Q: The target is a STAS domain protein from Mycobacteriaceae: MASRRRYEHAVRLTCHWPTASVAVISAHGAIDASNAGRMTDHAVAHVSRCRALVLDLRDLNFFGTEGFSALHRVSVSCARIGTRWAVVPGAAVTRVLRVCGPQCSLPTAHTVEAASATFADLPVRPPH

The starting design is a 64-residue minibinder: MSEEEILEKLENALESLFRVSSMLIREKIEEGKSEEDIQEEFKSFMRAEEDLVEIYYELVKEAQ

This is the structural model for those sequences.
């Protein structure tokens, strides 16, 4: 059993809402097999509360292939609810997307601003 | 089998397939295999995953 680490930052996840309908989740640090589920769970918790979800992964310094499978879990959740979404990959994520699924249908954007622009005209979600 | 049960089974199957392929690809990276060699080795598997994803999204669209 590993003892408690003094080094605290395997992954840190934050969320902000540039509009009432768009959530942006940002990940910092590293995603591997031990914590990819945390990213998925955090993202999925927001899917029904927004019309669009942006995963800003630009600041990850490591992204394991298990992160790729976790992104597909987010994709499935978004499709089931009808929530639009996009990933903003950095270098680490881009490498894994290239290796694991070059013909993959995960929606990507180069910047959070570009992703947000694609969601600016989303219709108002019905209240019920 | 209901439409909802069919979607759930397909979702679970896709999750399992991507989990396994992700683990296998990680092993190849750790062995020092090049990106090109990995893509060639898993080409048919990746094609199958992509086809199943397309089928899944068509079924979700039809259910809406």
């Amino acid at each position: 059993m590993a003892s408690r680490r003094r080094y605290e930052h395997a992954v840190r996840l934050t969320c902000h809402w540039p509009t009432a309908s768009v959530a942006v989740i940002s990940a910092h640090g590293a995603i591997d097999a031990s914590n990819a589920g945390r990213m998925t769970d955090h993202a999925v918790a927001h899917v029904s509360r927004c019309r669009a979800l942006v995963l800003d992964l630009r600041d990850l310094n490591f992204f394991g292939t298990e992160g790729f499978s976790a992104l597909h879990r987010v994709s499935v959740s978004c499709a089931r609810i009808g929530t639009r979404w996009a990933v903003v990959p950095g270098a680490a994520v881009t490498r894994v997307l290239r290796v694991c699924g070059p013909q993959c249908s995960l929606p990507t954007a180069h910047t959070v601003e570009a992703a947000s622009a694609t969601f600016a005209d989303l219709p108002v979600r019905p209240p019920h | 089998m209901s439409e909802e049960e069919i979607l759930e089974k397909l979702e679970n199957a896709l999750e399992s397939l991507f989990r396994v392929s992700s683990m296998l690809i990680r092993e190849k990276i750790e062995e020092g295999k090049s990106e090109e060699d990995i893509q060639e080795e898993f080409k048919s598997f990746m094609r199958a995953e992509e086809d199943l994803v397309e089928i899944y999204y068509e079924l979700v669209k039809e259910a809406q």

Where do the two meet?

A: The site is mostly helical, running along target T65 to R80 and from R95 into the loop around Q103. The binder's first helix lies against target T65, E66, F68, H72, R73, V76 and R80. Its second reaches target R98 to C104, then S75, V76 and A79. All the structures here are models, and every effect on binding is a prediction drawn from them. Each mutant is compared with the baseline, meaning the best design so far.

Q: What does E50L do to the starting design?

A: The mutant is far less likely to bind, by the model. Binder E50, on the second helix, rests against target Q103 and hydrogen-bonds to the backbone of C104. With leucine, no reliable bound arrangement emerges. A hydrophobic side chain may be a poor match for the polar groups of this loop.

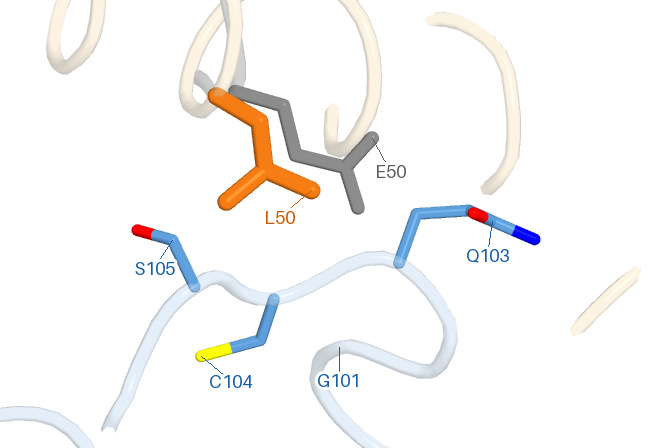
E50L overlaid on the baseline's pose near target Q103 and C104, with the old side chain gray, the new one orange and target residues blue. Here and below, any dashes link polar atoms that lie close in one sampled model; some don't hold up in repeat predictions, and the text doesn't count them.

Q: What about E11V, on the first helix?

A: The modelled interaction gets much weaker. Binder E11 lies against target V76 and R80 and forms a salt bridge with the arginine. Valine is short and uncharged, so it cannot keep that bridge, which may be why the model finds no convincing placement for the mutant.

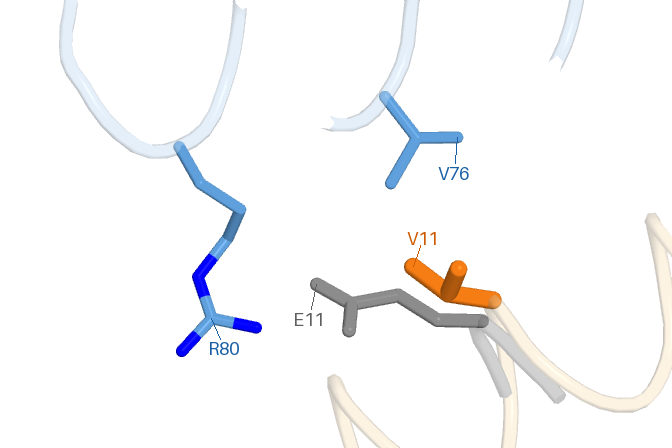
E11V overlaid on the baseline's pose, with target V76 and R80.

Q: How does R26K fare?

A: Predicted binding stays about the same. Like the arginine, lysine at this first-helix position leans on target E66 and forms a salt bridge with it, so either long, positive side chain seems to serve. A like-charge approach between binder R19 and target R73 disappears, without evident benefit. The baseline keeps R26.

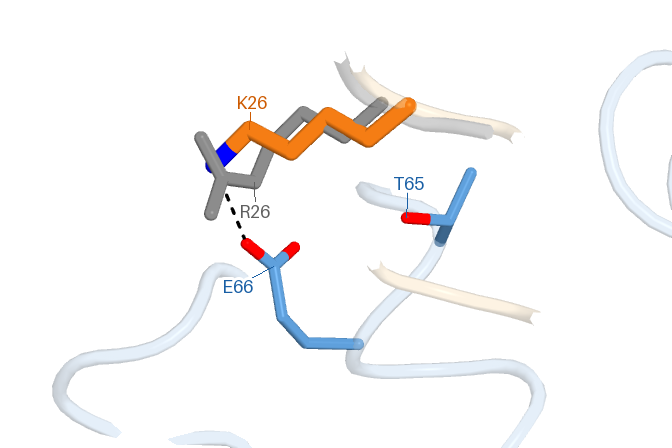
R26K beside target T65 and E66.

Q: And E50D?

A: The modelled interaction is essentially unchanged, and the replacement is not kept. The shorter aspartate only grazes target Q103 and C104, while binder R26 picks up contact with target T65. This suggests that glutamate's hydrogen bond to the C104 backbone is dispensable, and that losing it does not by itself explain the leucine result.

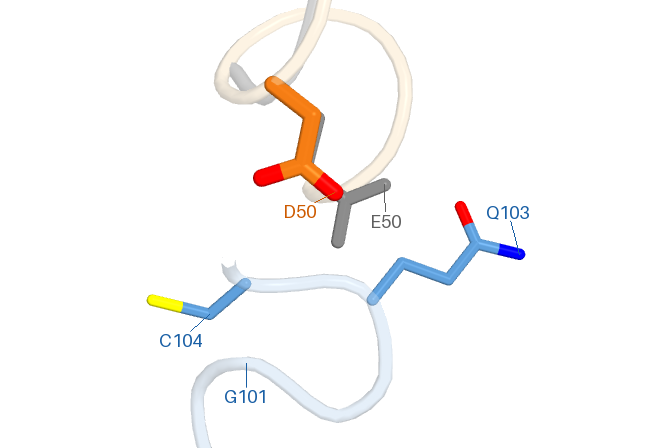
E50D with target G101, Q103 and C104.

Q: What happens with E35W?

A: By the model, binding becomes much less likely. Binder E35, early in the second helix, pairs with the charge of target R98 and touches V99. Tryptophan removes the negative charge and adds a bulky ring. Either could be responsible, and the mutant has no dependable pose to tell them apart.

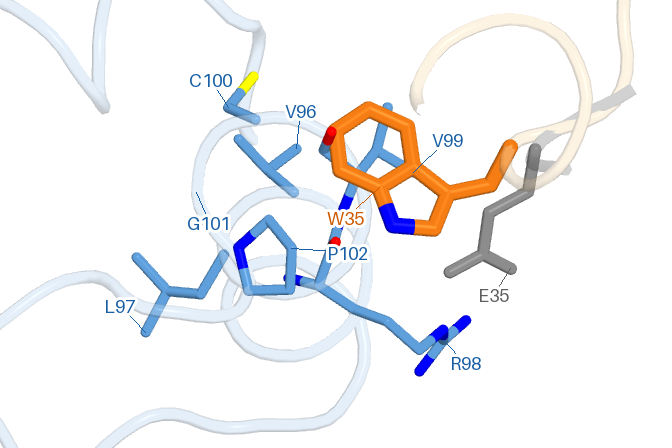
E35W overlaid on the baseline's pose, near target R98, V99 and C100.

Q: What is the effect of E15R?

A: It greatly weakens the modelled interaction. Binder E15, on the first helix, sits against target R73 in a salt bridge. The mutant cannot be placed with confidence, plausibly because attraction turns into repulsion, in a spot where binder R19 already brings positive charge close to R73.

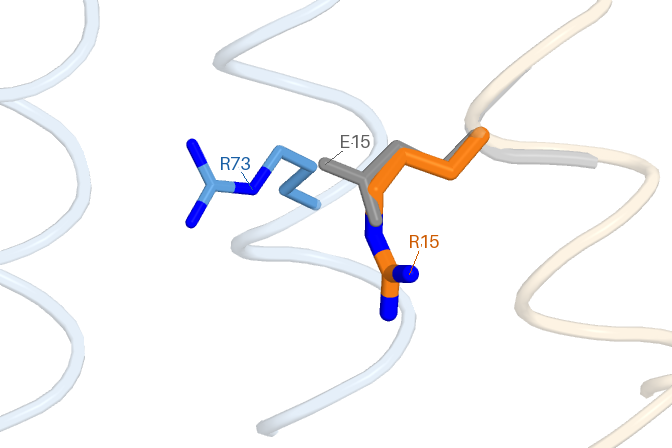
E15R overlaid on the baseline's pose, with target R73.

Q: How does S22Y turn out?

A: This mutant is much less likely to bind, according to the model. Binder S22, on the first helix, nestles against target T65, with hydrogen bonds involving the backbone of each residue. So close an approach probably leaves no room for a tyrosine ring, and no well-defined complex is predicted.

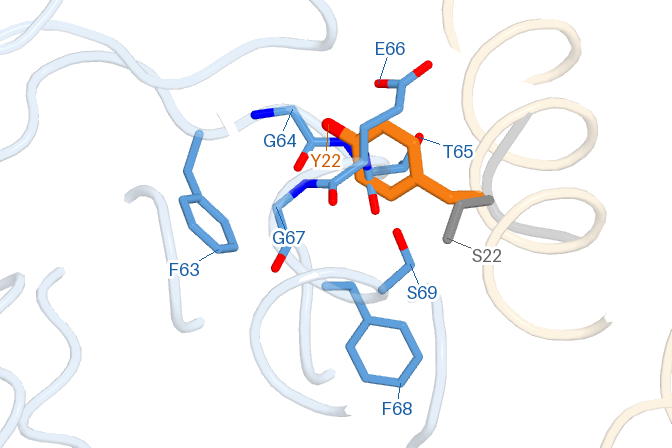
S22Y overlaid on the baseline's pose, among target T65, E66, F68 and S69.

Q: And Q39M?

A: The modelled interaction weakens sharply. Binder Q39, on the second helix, hydrogen-bonds to the backbone of target R98. Methionine is similar in size but lacks the amide needed for that bond. The model settles on no trustworthy pose, which suggests the polar contact helps hold this end of the helix.

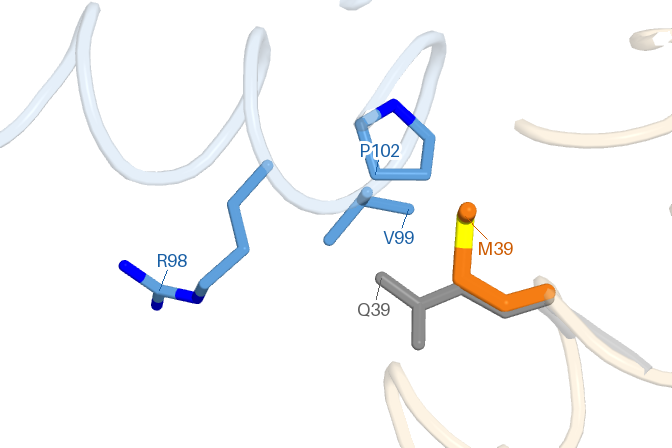
Q39M overlaid on the baseline's pose, with target R98, V99 and P102.

Q: What does E50S give?

A: A mutant that is more likely to bind, by the model, and it becomes the baseline. Serine stays against target Q103 without glutamate's hydrogen bond to C104. The contacts do not explain the gain. Taken with leucine and aspartate, it hints that this loop accepts polar neighbors and prefers a small, neutral one.

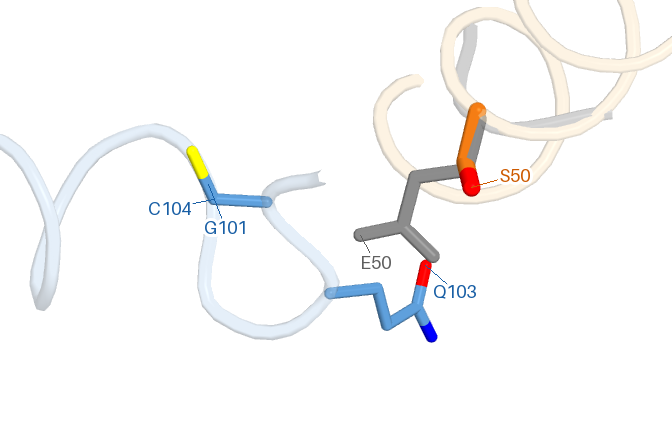
E50S with target G101, Q103 and C104.

Q: With S50 in place, what does E15D do?

A: The modelled interaction gets stronger, so the baseline now carries E50S+E15D. Aspartate keeps both the contact and the salt bridge with target R73, and elsewhere binder V60 comes to rest on target A79. The shorter acid may let the binder seat a little differently while retaining the charge that arginine reversed.

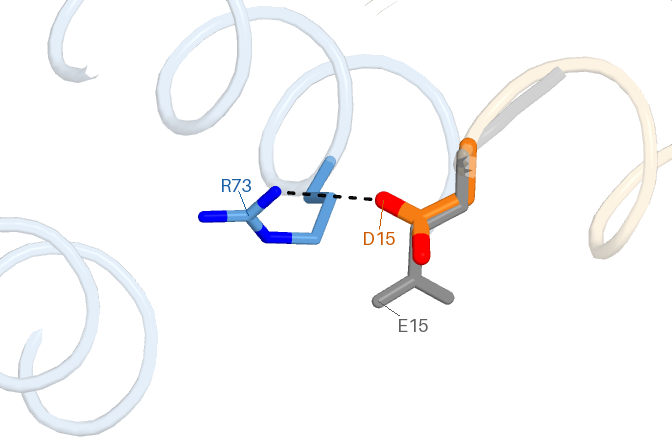
E15D beside target R73.

Q: How about S22E?

A: Binding is far less likely in the model, which offers no reliable pose. In the baseline, binder S22 still fits against target T65, with a hydrogen bond from its own backbone. Glutamate is longer and brings negative charge near target E66. Since tyrosine also does badly, limited space is the simplest shared explanation.

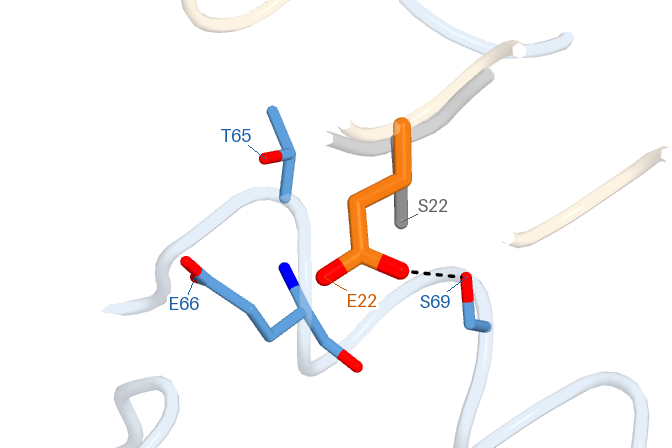
S22E with target T65, E66 and S69.

Q: What comes of R26Y?

A: A much weaker modelled interaction. Binder R26 touches target T65 and E66 and forms a salt bridge with E66. Tyrosine gives up that bridge, instead lying against target F63, G64, T65 and V96 and hydrogen-bonding to the F63 backbone.

Other contacts shift too. Binder M23, I25 and E35 gain contact with target T65, V99 and R98 respectively, but binder F18 loses target F68 and S69, and binder S22 loses its backbone hydrogen bond to T65. The new packing apparently cannot repay those losses. Since lysine is tolerated, positive charge looks important here.

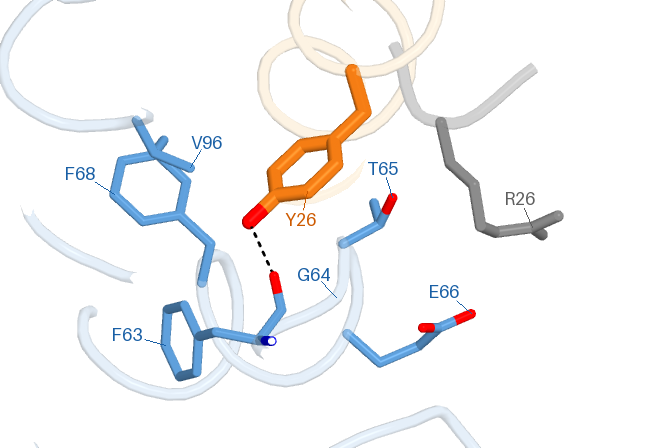
R26Y among target F63, G64, T65, E66 and V96.

Q: And M46F?

A: The mutant is about as likely to bind as the baseline, by the model, so M46 stays. This second-helix methionine covers target C100 and P102. Phenylalanine does the same and also reaches Q103. The patch seems to accept either hydrophobic side chain, with no clear reward for the added contact.

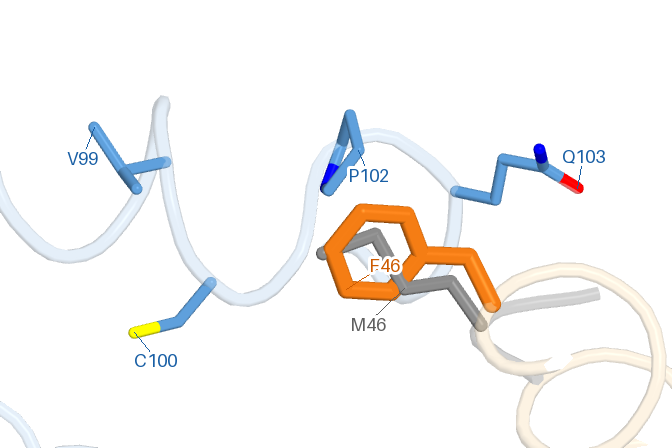
M46F with target V99, C100, P102 and Q103.

Q: What does the model make of E11M?

A: The modelled interaction becomes far weaker. Methionine keeps glutamate's contact with target V76 but neither touches R80 nor forms a salt bridge with it. Binder L7 also loses R80, and binder Q64 loses its hydrogen bond to the backbone of target A79. The acid may therefore anchor the surrounding contacts as well.

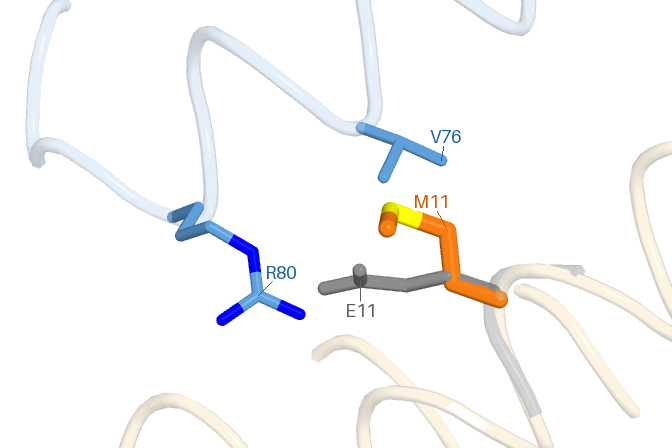
E11M beside target V76 and R80.

Q: What about R47T?

A: It makes no appreciable difference to predicted binding and is not carried forward. Binder R47, on the second helix, only brushes target Q103, whereas threonine forms a hydrogen bond with it. At the edge of an interface, such a bond may do little more than replace one with water.

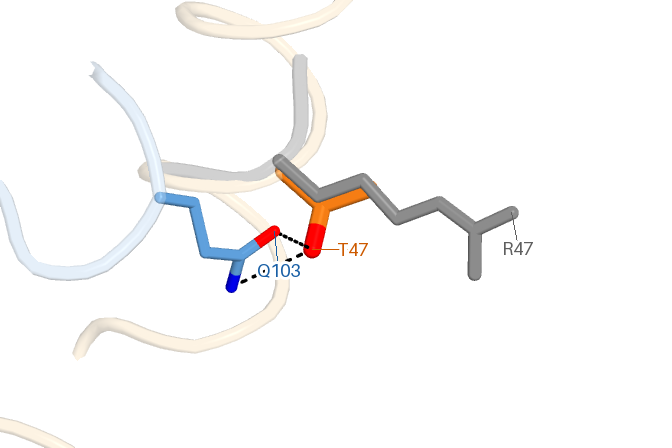
R47T beside target Q103.

Q: How does E11I compare?

A: By the model it is far less likely to bind, and it has no convincing pose. Isoleucine could in principle suit target V76, but it cannot replace glutamate's salt bridge to R80. Valine, methionine and isoleucine differ in shape yet all do poorly, which points to the missing negative charge.

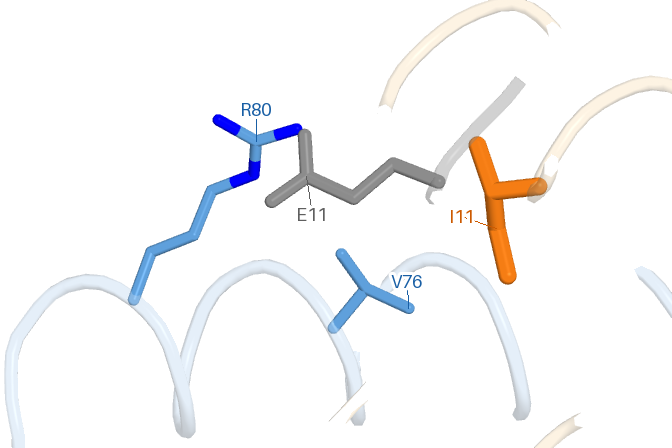
E11I overlaid on the baseline's pose, with target V76 and R80.

Q: And E49R?

A: The modelled interaction strengthens, and the replacement joins the baseline. Binder E49, on the second helix, has no consistent contact with the target. Arginine reaches target F68 and hydrogen-bonds to the backbone of C100, probably because its long chain can lie along the ring while its tip donates to a carbonyl.

Elsewhere, binder S22 gains a hydrogen bond to target S69, and binder Y56 gains one to target R80. Binder E11 no longer packs against R80 but keeps the salt bridge.

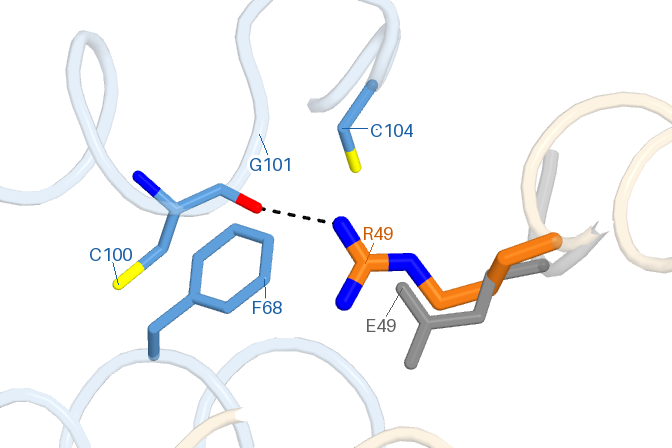
E49R with target F68, C100, G101 and C104.

Q: Which design comes out best overall?

A: E15D+E49R+E50S, which by the model is far more likely to bind than the starting design and has a confidently predicted interface. In this complex, binder S50 also hydrogen-bonds to the backbone of target Q103.

Its sequence is: MSEEEILEKLENALDSLFRVSSMLIREKIEEGKSEEDIQEEFKSFMRARSDLVEIYYELVKEAQ

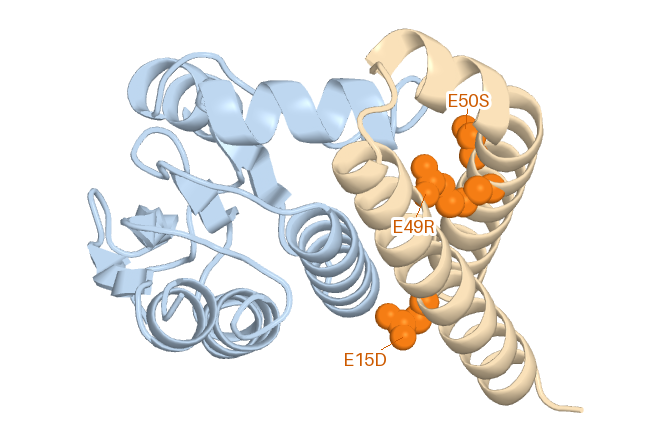
The whole final complex, with the target pale blue, the binder pale orange and the replaced side chains at 15, 49 and 50 as orange spheres.

Q: What does this target want from a binder?

A: The predictions favor matching its charges. That means acids at binder 11, 15 and 35, facing target R80, R73 and R98, with aspartate preferred at 15, and arginine or lysine at binder 26, facing target E66.

They also favor a small serine at binder 22 against target T65, glutamine at 39 for the R98 backbone, arginine at 49 reaching F68 and C100, and serine at 50 beside Q103. Methionine or phenylalanine at binder 46 covers target C100 and P102. Binder F18, I25, I38, Y56 and Y57 supply further packing, though no replacement tests them.

The changes to avoid, by these predictions, are trading a salt bridge for a hydrophobic or aromatic side chain, placing positive charge at binder 15, enlarging 22, and removing the polar group at 39 or 50. Added contacts do not reliably improve predicted binding, especially when they displace existing ones.